# Side-chain swaps in a minibinder for the LeuA allosteric domain

The target is a bacterial protein containing the allosteric (dimerisation) domain of 2-isopropylmalate synthase, LeuA.

Target sequence: MINLDIKNATEALNILRSKKDYIPPFEIIGQYRLIDTGDCPEATVILRAHGREMHEADTGVGPVDALAKVLKKSLKSIFPMINRVKLIDFKSRIFDSTTGTAAKVEVAIIFSNGKDVWRVTAFSENINRASFLALIDGFEYAILRSKSERPEGKKPAD

Starting binder sequence: MTLEERLERYPGLLGIRQTDDSVAVVFRDLDGELHFMRAKMDPESPEDQEEFMREFERVLYGQ

All structures and binding effects described here are inferred by computation, not observed in experiments.

## Alanine 24 to lysine

The first design changes alanine 24 to lysine in the binder's second strand, and predicted affinity decreases. Ala24 only grazes Glu11 and Ile15 on a target helix. Lysine lies against both and forms a salt bridge with Glu11, but hydrogen bonds disappear elsewhere: those from binder Arg38, Lys40 and Asp48 to the backbone of target Asp5, Asn3 and Met1, respectively. The long side chain may shift the binder at a cost that the new charge pair cannot repay. The starting design remains the incumbent, the best so far.

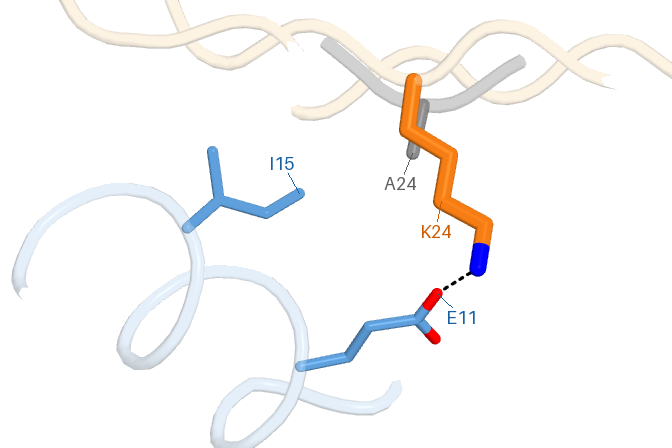
Alanine 24 to lysine beside target Glu11 and Ile15, with the old side chain in gray, the new one in orange and target residues in blue. Each close-up shows one of several predicted models, with close polar atoms joined by dashes; the text counts only contacts that most of the models share.

## Glutamate 51 to methionine

Swapping glutamate 51 to methionine in the binder's second helix is predicted to be neutral. Glu51 rests against target Met1 and Ile2 and hydrogen-bonds to the Ile2 backbone. Methionine cannot replace that bond and merely brushes Ile2. Binder Lys40 and Asp48 also lose their hydrogen bonds, so these polar contacts at the target's N-terminus seem to contribute little. The incumbent stays.

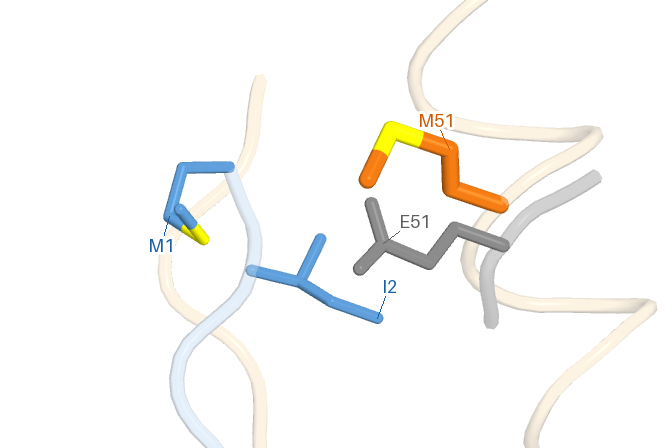
Glutamate 51 to methionine, with target Met1 and Ile2.

## Glutamate 33 to serine, arginine 38 to histidine, glutamate 51 to tryptophan

This design combines glutamate 33 to serine, arginine 38 to histidine and glutamate 51 to tryptophan, and predicted affinity is essentially unchanged. In the binder's third strand, Ser33 gives up the contact with target Lys147. His38 hydrogen-bonds to target Glu11, whereas arginine had salt bridges to Asp5 and Glu11 and a backbone bond to Asp5. Trp51 finds no stable partner.

Meanwhile, binder Arg28 gains a salt bridge with target Glu149 and a hydrogen bond to the Lys147 backbone. These gains may offset the losses, but the individual effects cannot be separated. None of the swaps is kept.

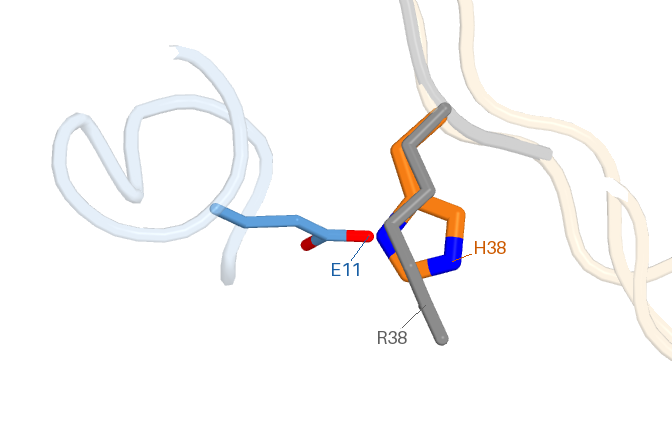
Arginine 38 to histidine near target Glu11, with the old binder superimposed on the new pose.

## Glutamate 33 to isoleucine

The single swap of glutamate 33 to isoleucine is favored by the calculation. Glu33 lies against target Lys147, while isoleucine settles against Arg145 at the end of a target helix. Although both target residues are positively charged, their side chains have long hydrocarbon stems that can support a nonpolar neighbor. Isoleucine probably exploits that surface, and its branched shape also suits a strand. This design becomes the incumbent.

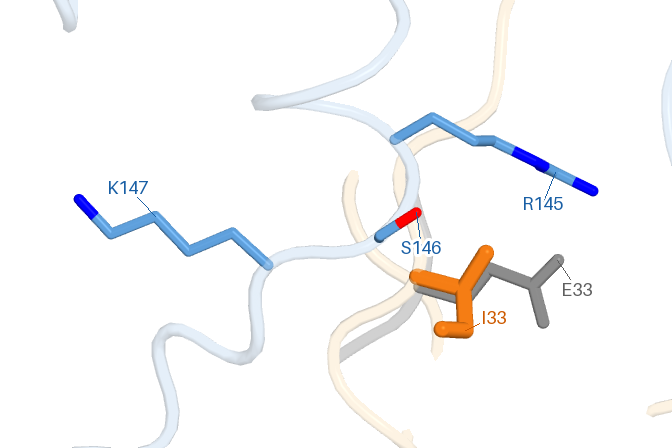
Glutamate 33 to isoleucine, with target Arg145, Ser146 and Lys147.

## Alanine 24 to methionine

When alanine 24 is changed to methionine, predicted affinity decreases sharply. Methionine presses against target Ile15 and loses alanine's faint contact with Glu11. A hydrophobic pairing looks reasonable, and the contacts alone do not explain so large a penalty. Since lysine is also disfavored here, the simplest inference is that the site has little room for a long side chain, charged or not. Ala24 is retained.

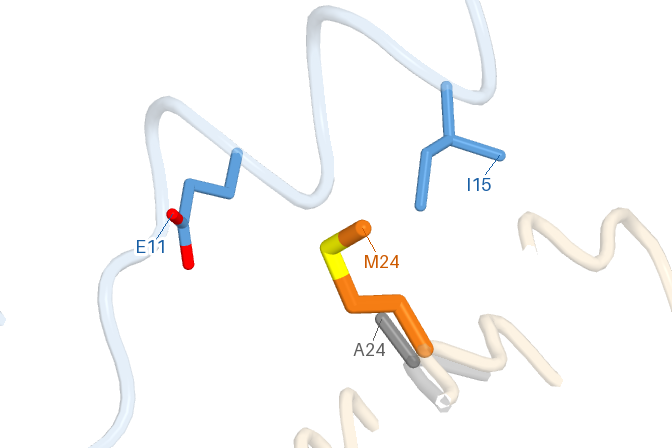
Alanine 24 to methionine, with target Glu11 and Ile15.

## Histidine 35 to threonine

Predicted affinity increases on swapping histidine 35 to threonine in the binder's third strand. His35 hydrogen-bonds to target Arg145, which threonine hardly reaches. The gains appear next door, where binder Phe36 adds contacts with target Asp5 and Ile6, and binder Met37 closes against Leu4. Removing the rigid ring may let the strand seat itself better, a benefit that would outweigh the hydrogen bond. Thr35 joins Ile33 in the new incumbent.

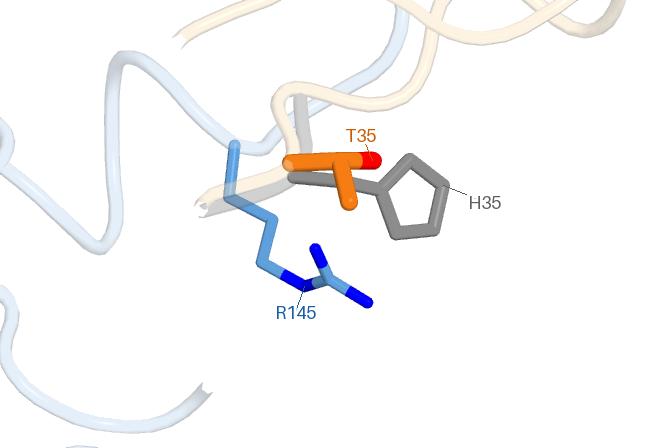
Histidine 35 to threonine, with target Arg145.

## Threonine 35 to glutamine, glutamate 55 to alanine, valine 59 to isoleucine

Together, threonine 35 to glutamine, glutamate 55 to alanine and valine 59 to isoleucine are predicted to be beneficial. Gln35 lightly contacts target Tyr141 as well as Arg145. In the binder's second helix, Ala55 preserves glutamate's contact with target Leu4 without placing a charge beside it. Ile59 just reaches target Ile6, where valine had no lasting contact, while binder Met37 loosens from Leu4.

A better nonpolar match to Leu4 and Ile6 is plausible, although no single swap can take the credit. All three pass into the incumbent.

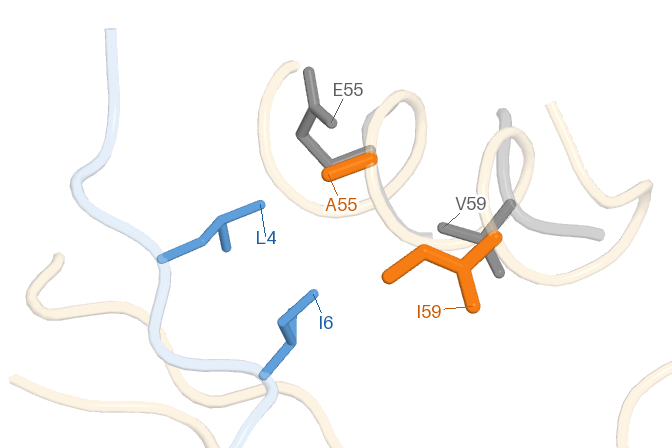
Glutamate 55 to alanine and valine 59 to isoleucine, with target Leu4 and Ile6.

## Alanine 55 to glycine

The calculation disfavors changing alanine 55 to glycine. Without the methyl group, this position no longer touches target Leu4. Glycine also tends to destabilize helices, so both packing and shape may suffer. Closer contacts from binder Met37 to target Leu4 and from binder Met41 to target Ile2 apparently do not compensate, and Ala55 stays.

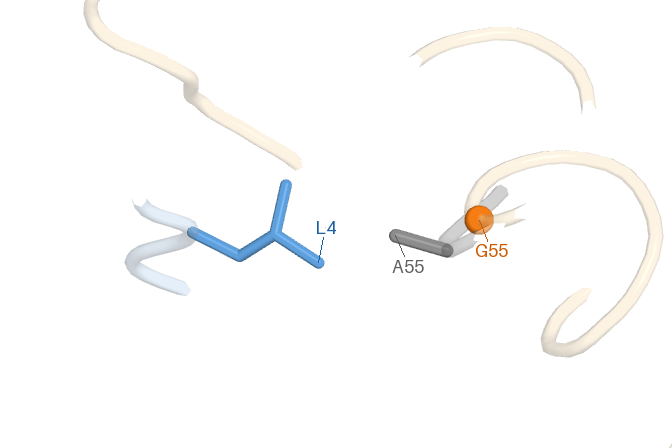
Alanine 55 to glycine, with target Leu4.

## Methionine 37 to lysine

Swapping methionine 37 to lysine in the third strand is predicted to be strongly deleterious. Met37 skims target Leu4, Asp5 and Ile6, whereas lysine holds none of these contacts. Its binder neighbors suffer too: Phe36 leaves Asp5 and Ile6, and Arg38 loses its backbone bond to Asp5. A charge is probably hard to accommodate beside the target's leucine and isoleucine, and so disturbs the pairing of the strands. Even a lightly contacting residue can need the appropriate chemistry. The incumbent is unchanged.

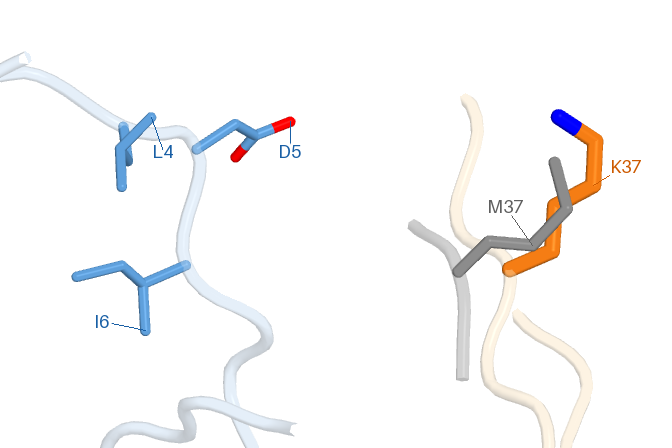
Methionine 37 to lysine, with target Leu4, Asp5 and Ile6.

## Glutamate 51 to leucine

With glutamate 51 changed to leucine, predicted affinity holds steady. In the incumbent, Glu51 touches target Met1 and Ile2 and hydrogen-bonds to the backbone of each. Leucine keeps only a nonpolar contact with Ile2. As with methionine, the hydrogen bonds appear dispensable, perhaps because water serves an exposed chain end just as well. The swap is not adopted.

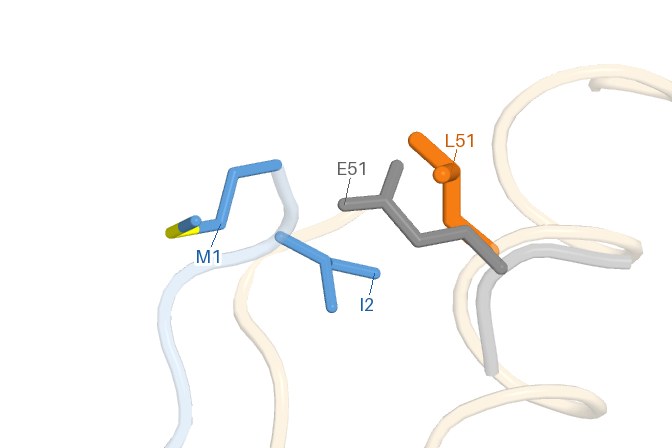
Glutamate 51 to leucine, with target Met1 and Ile2.

## Leucine 30 to valine, glutamate 51 to alanine, alanine 55 to glutamate

A design carrying leucine 30 to valine, glutamate 51 to alanine and alanine 55 to glutamate is disfavored by the calculation. Val30, in a binder loop, loses leucine's slight contact with target Arg150 and Pro151. Ala51 no longer reaches target Met1 or Ile2, and the restored Glu55 fails to hold target Leu4. Binder Ile33 also parts from target Lys147, and binder Phe36 from Asp5 and Ile6. The result fits a preference for alanine at 55 but does not isolate it. The incumbent stands.

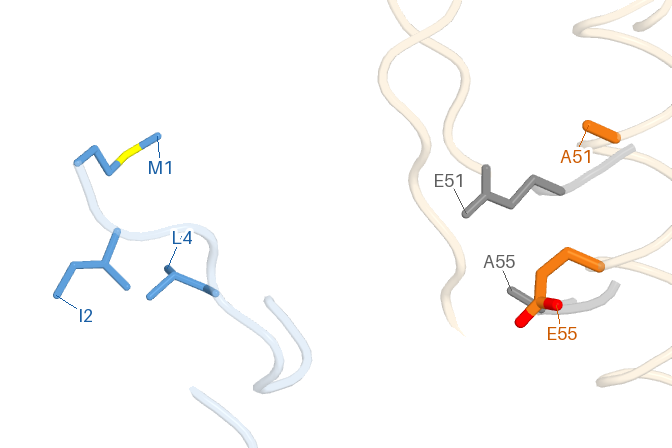
Glutamate 51 to alanine and alanine 55 to glutamate, with target Met1, Ile2 and Leu4.

## Glycine 12 to alanine

The loop swap of glycine 12 to alanine is neutral in the calculation. The added methyl firms up a marginal contact with target Pro151, and binder Arg9 and Tyr10 reach Pro156 in the target's tail. However, binder Ile33 and Ala55 lose touch with target Lys147 and Leu4, respectively. The changes may cancel, or the tail may be too mobile to offer much. Gly12 remains.

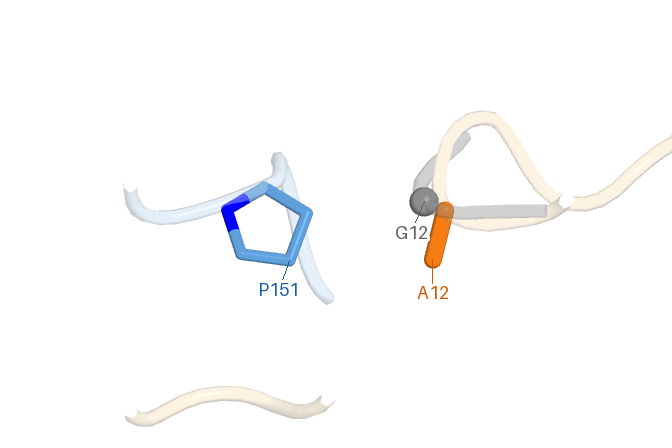
Glycine 12 to alanine, with target Pro151.

## Proline 11 to glycine

Changing proline 11 to glycine in the same loop makes no appreciable difference to predicted affinity. Proline has no persistent target contact. Glycine hydrogen-bonds through its backbone to target Arg150, as do binder Tyr10, Arg28 and Asp29 in this design. The cost of ordering two flexible segments could absorb what these bonds provide. The incumbent keeps Pro11.

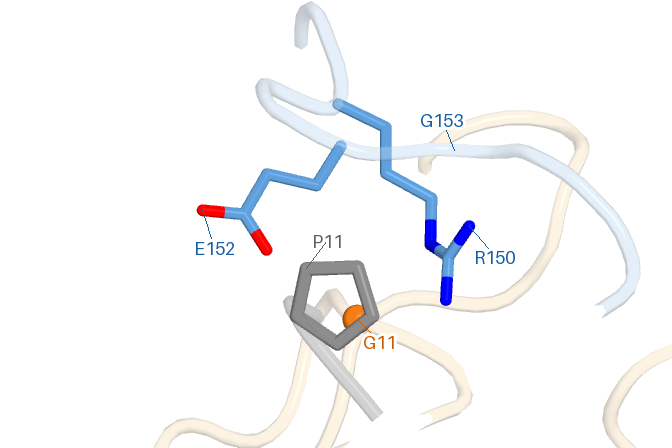
Proline 11 to glycine, with target Arg150, Glu152 and Gly153.

## Isoleucine 33 to valine, methionine 37 to histidine, alanine 39 to leucine

Predicted affinity decreases greatly with isoleucine 33 to valine, methionine 37 to histidine and alanine 39 to leucine, all in the third strand. The shorter Val33 loses target Lys147 and only grazes Arg145. His37 turns from target Leu4, Asp5 and Ile6 to hydrogen-bond with Lys7. Leu39, despite its size, loses alanine's contact with target Ile2.

Binder Leu34 and Phe36 also shed contacts, and a new salt bridge from binder Arg28 to target Glu149 does not rescue the design. A polar residue at 37 recalls the lysine result, but any of the swaps could contribute. All are discarded.

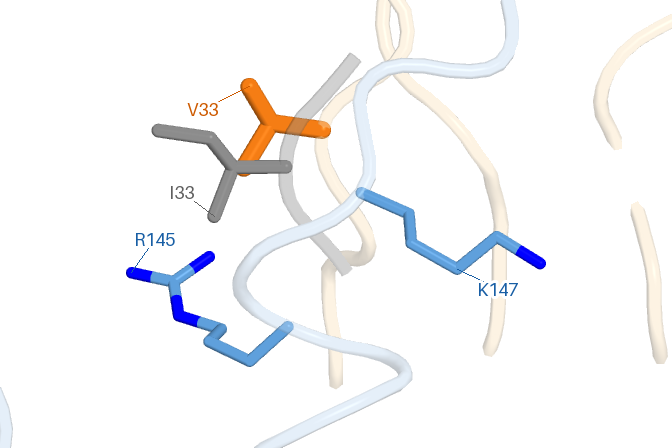
Isoleucine 33 to valine, with target Arg145 and Lys147.

## Leucine 30 to glutamate, glutamine 35 to asparagine, glycine 62 to asparagine

Combining leucine 30 to glutamate, glutamine 35 to asparagine and glycine 62 to asparagine is predicted to be neutral. Glu30 makes a backbone hydrogen bond to target Arg150 in place of leucine's light contacts. Asn35 brushes target Tyr141 and Arg145 much as glutamine does, and position 62 stays clear of the target. The main interface appears undisturbed, and the incumbent holds.

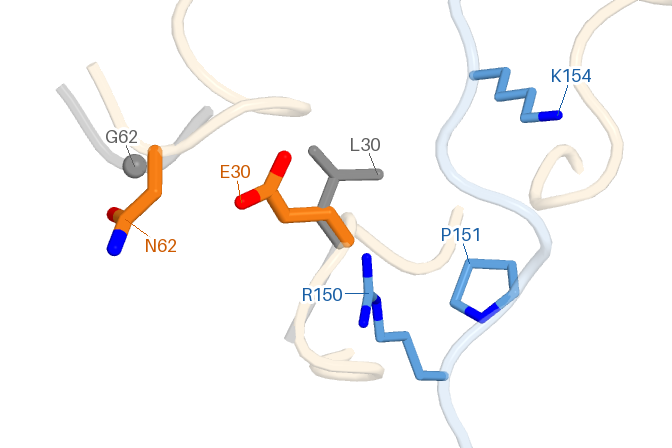
Leucine 30 to glutamate and glycine 62 to asparagine, with target Arg150, Pro151 and Lys154.

## Arginine 17 to glutamate, leucine 30 to glutamate, glutamine 35 to arginine

The calculation strongly disfavors the combination of arginine 17 to glutamate, leucine 30 to glutamate and glutamine 35 to arginine. Glu17, in the binder's first strand, still lies against target Ile15 but reverses the charge on a helix face that also carries Glu11. Glu30 makes no lasting contact. Arg35 brings a positive charge close to target Arg145, and binder Ile33 and Leu34 lose their hold on target Lys147 and Arg145, respectively.

Because Glu30 is tolerated in the preceding design, suspicion falls on positions 17 and 35. Repulsion from Arg145 is a plausible cause, though unproven. The incumbent is retained.

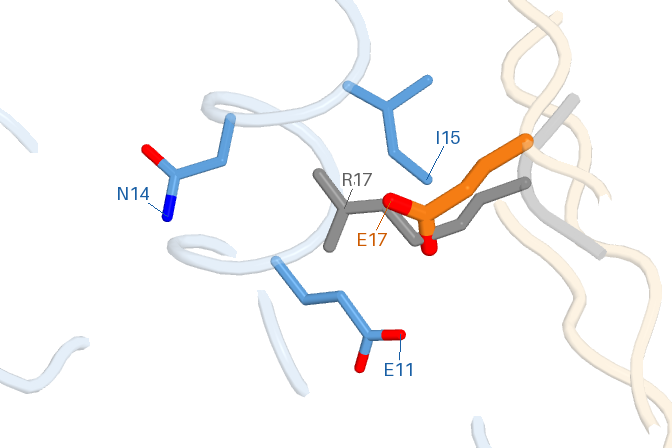
Arginine 17 to glutamate, with target Glu11, Asn14 and Ile15.

## What the target asks of a binder

The best design overall carries Ile33, Gln35, Ala55 and Ile59. Its predicted affinity is far higher than that of the starting design, and its interface is modelled with confidence.

Final binder sequence: MTLEERLERYPGLLGIRQTDDSVAVVFRDLDGILQFMRAKMDPESPEDQEEFMRAFERILYGQ

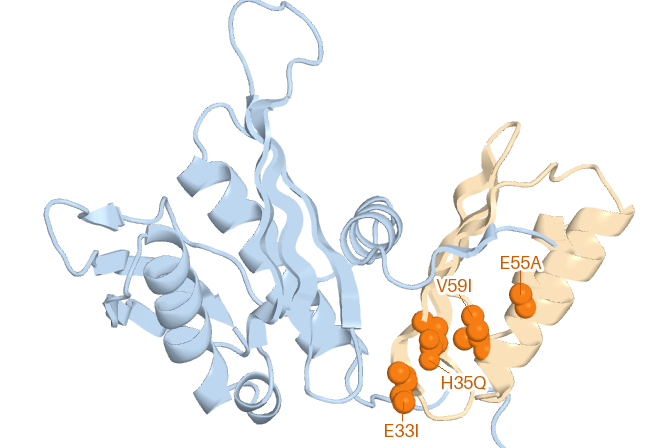
The whole final complex, with the target in pale blue, the binder in pale orange and side chains that differ from the start as orange spheres.

The predictions favor a binder sheet with a largely nonpolar face. Binder Leu14, Val26 and Phe36, with the stem of Arg17, cover the target helix bearing Ala12, Ile15 and Leu16, while binder Leu34 meets target Tyr141, Leu144 and Arg145. Polar anchors flank this face: binder Arg28 and Gly32 bond to the target backbone between Leu144 and Ser148, and binder Arg38 pairs with target Asp5 and Glu11. These roles rest on the modelled structure, since none of these positions is swapped alone.

The swaps favor isoleucine at binder position 33, against the stems of target Arg145 and Lys147, and an uncharged threonine, glutamine or asparagine at 35. Along target Ile2, Leu4 and Ile6, the preferred binder surface is nonpolar: Met37, Ala39, Phe52, Ala55 and possibly Ile59. Position 51 is tolerant, and extra contacts with the target's C-terminal tail bring no predicted gain.

The calculations argue against long side chains at binder position 24, lysine at 37 and glycine at 55. Less certainly, they warn against histidine at 37, a positive charge at 35 and a negative one at 17. Overall, they favor a close nonpolar fit along the third strand over added hydrogen bonds or salt bridges.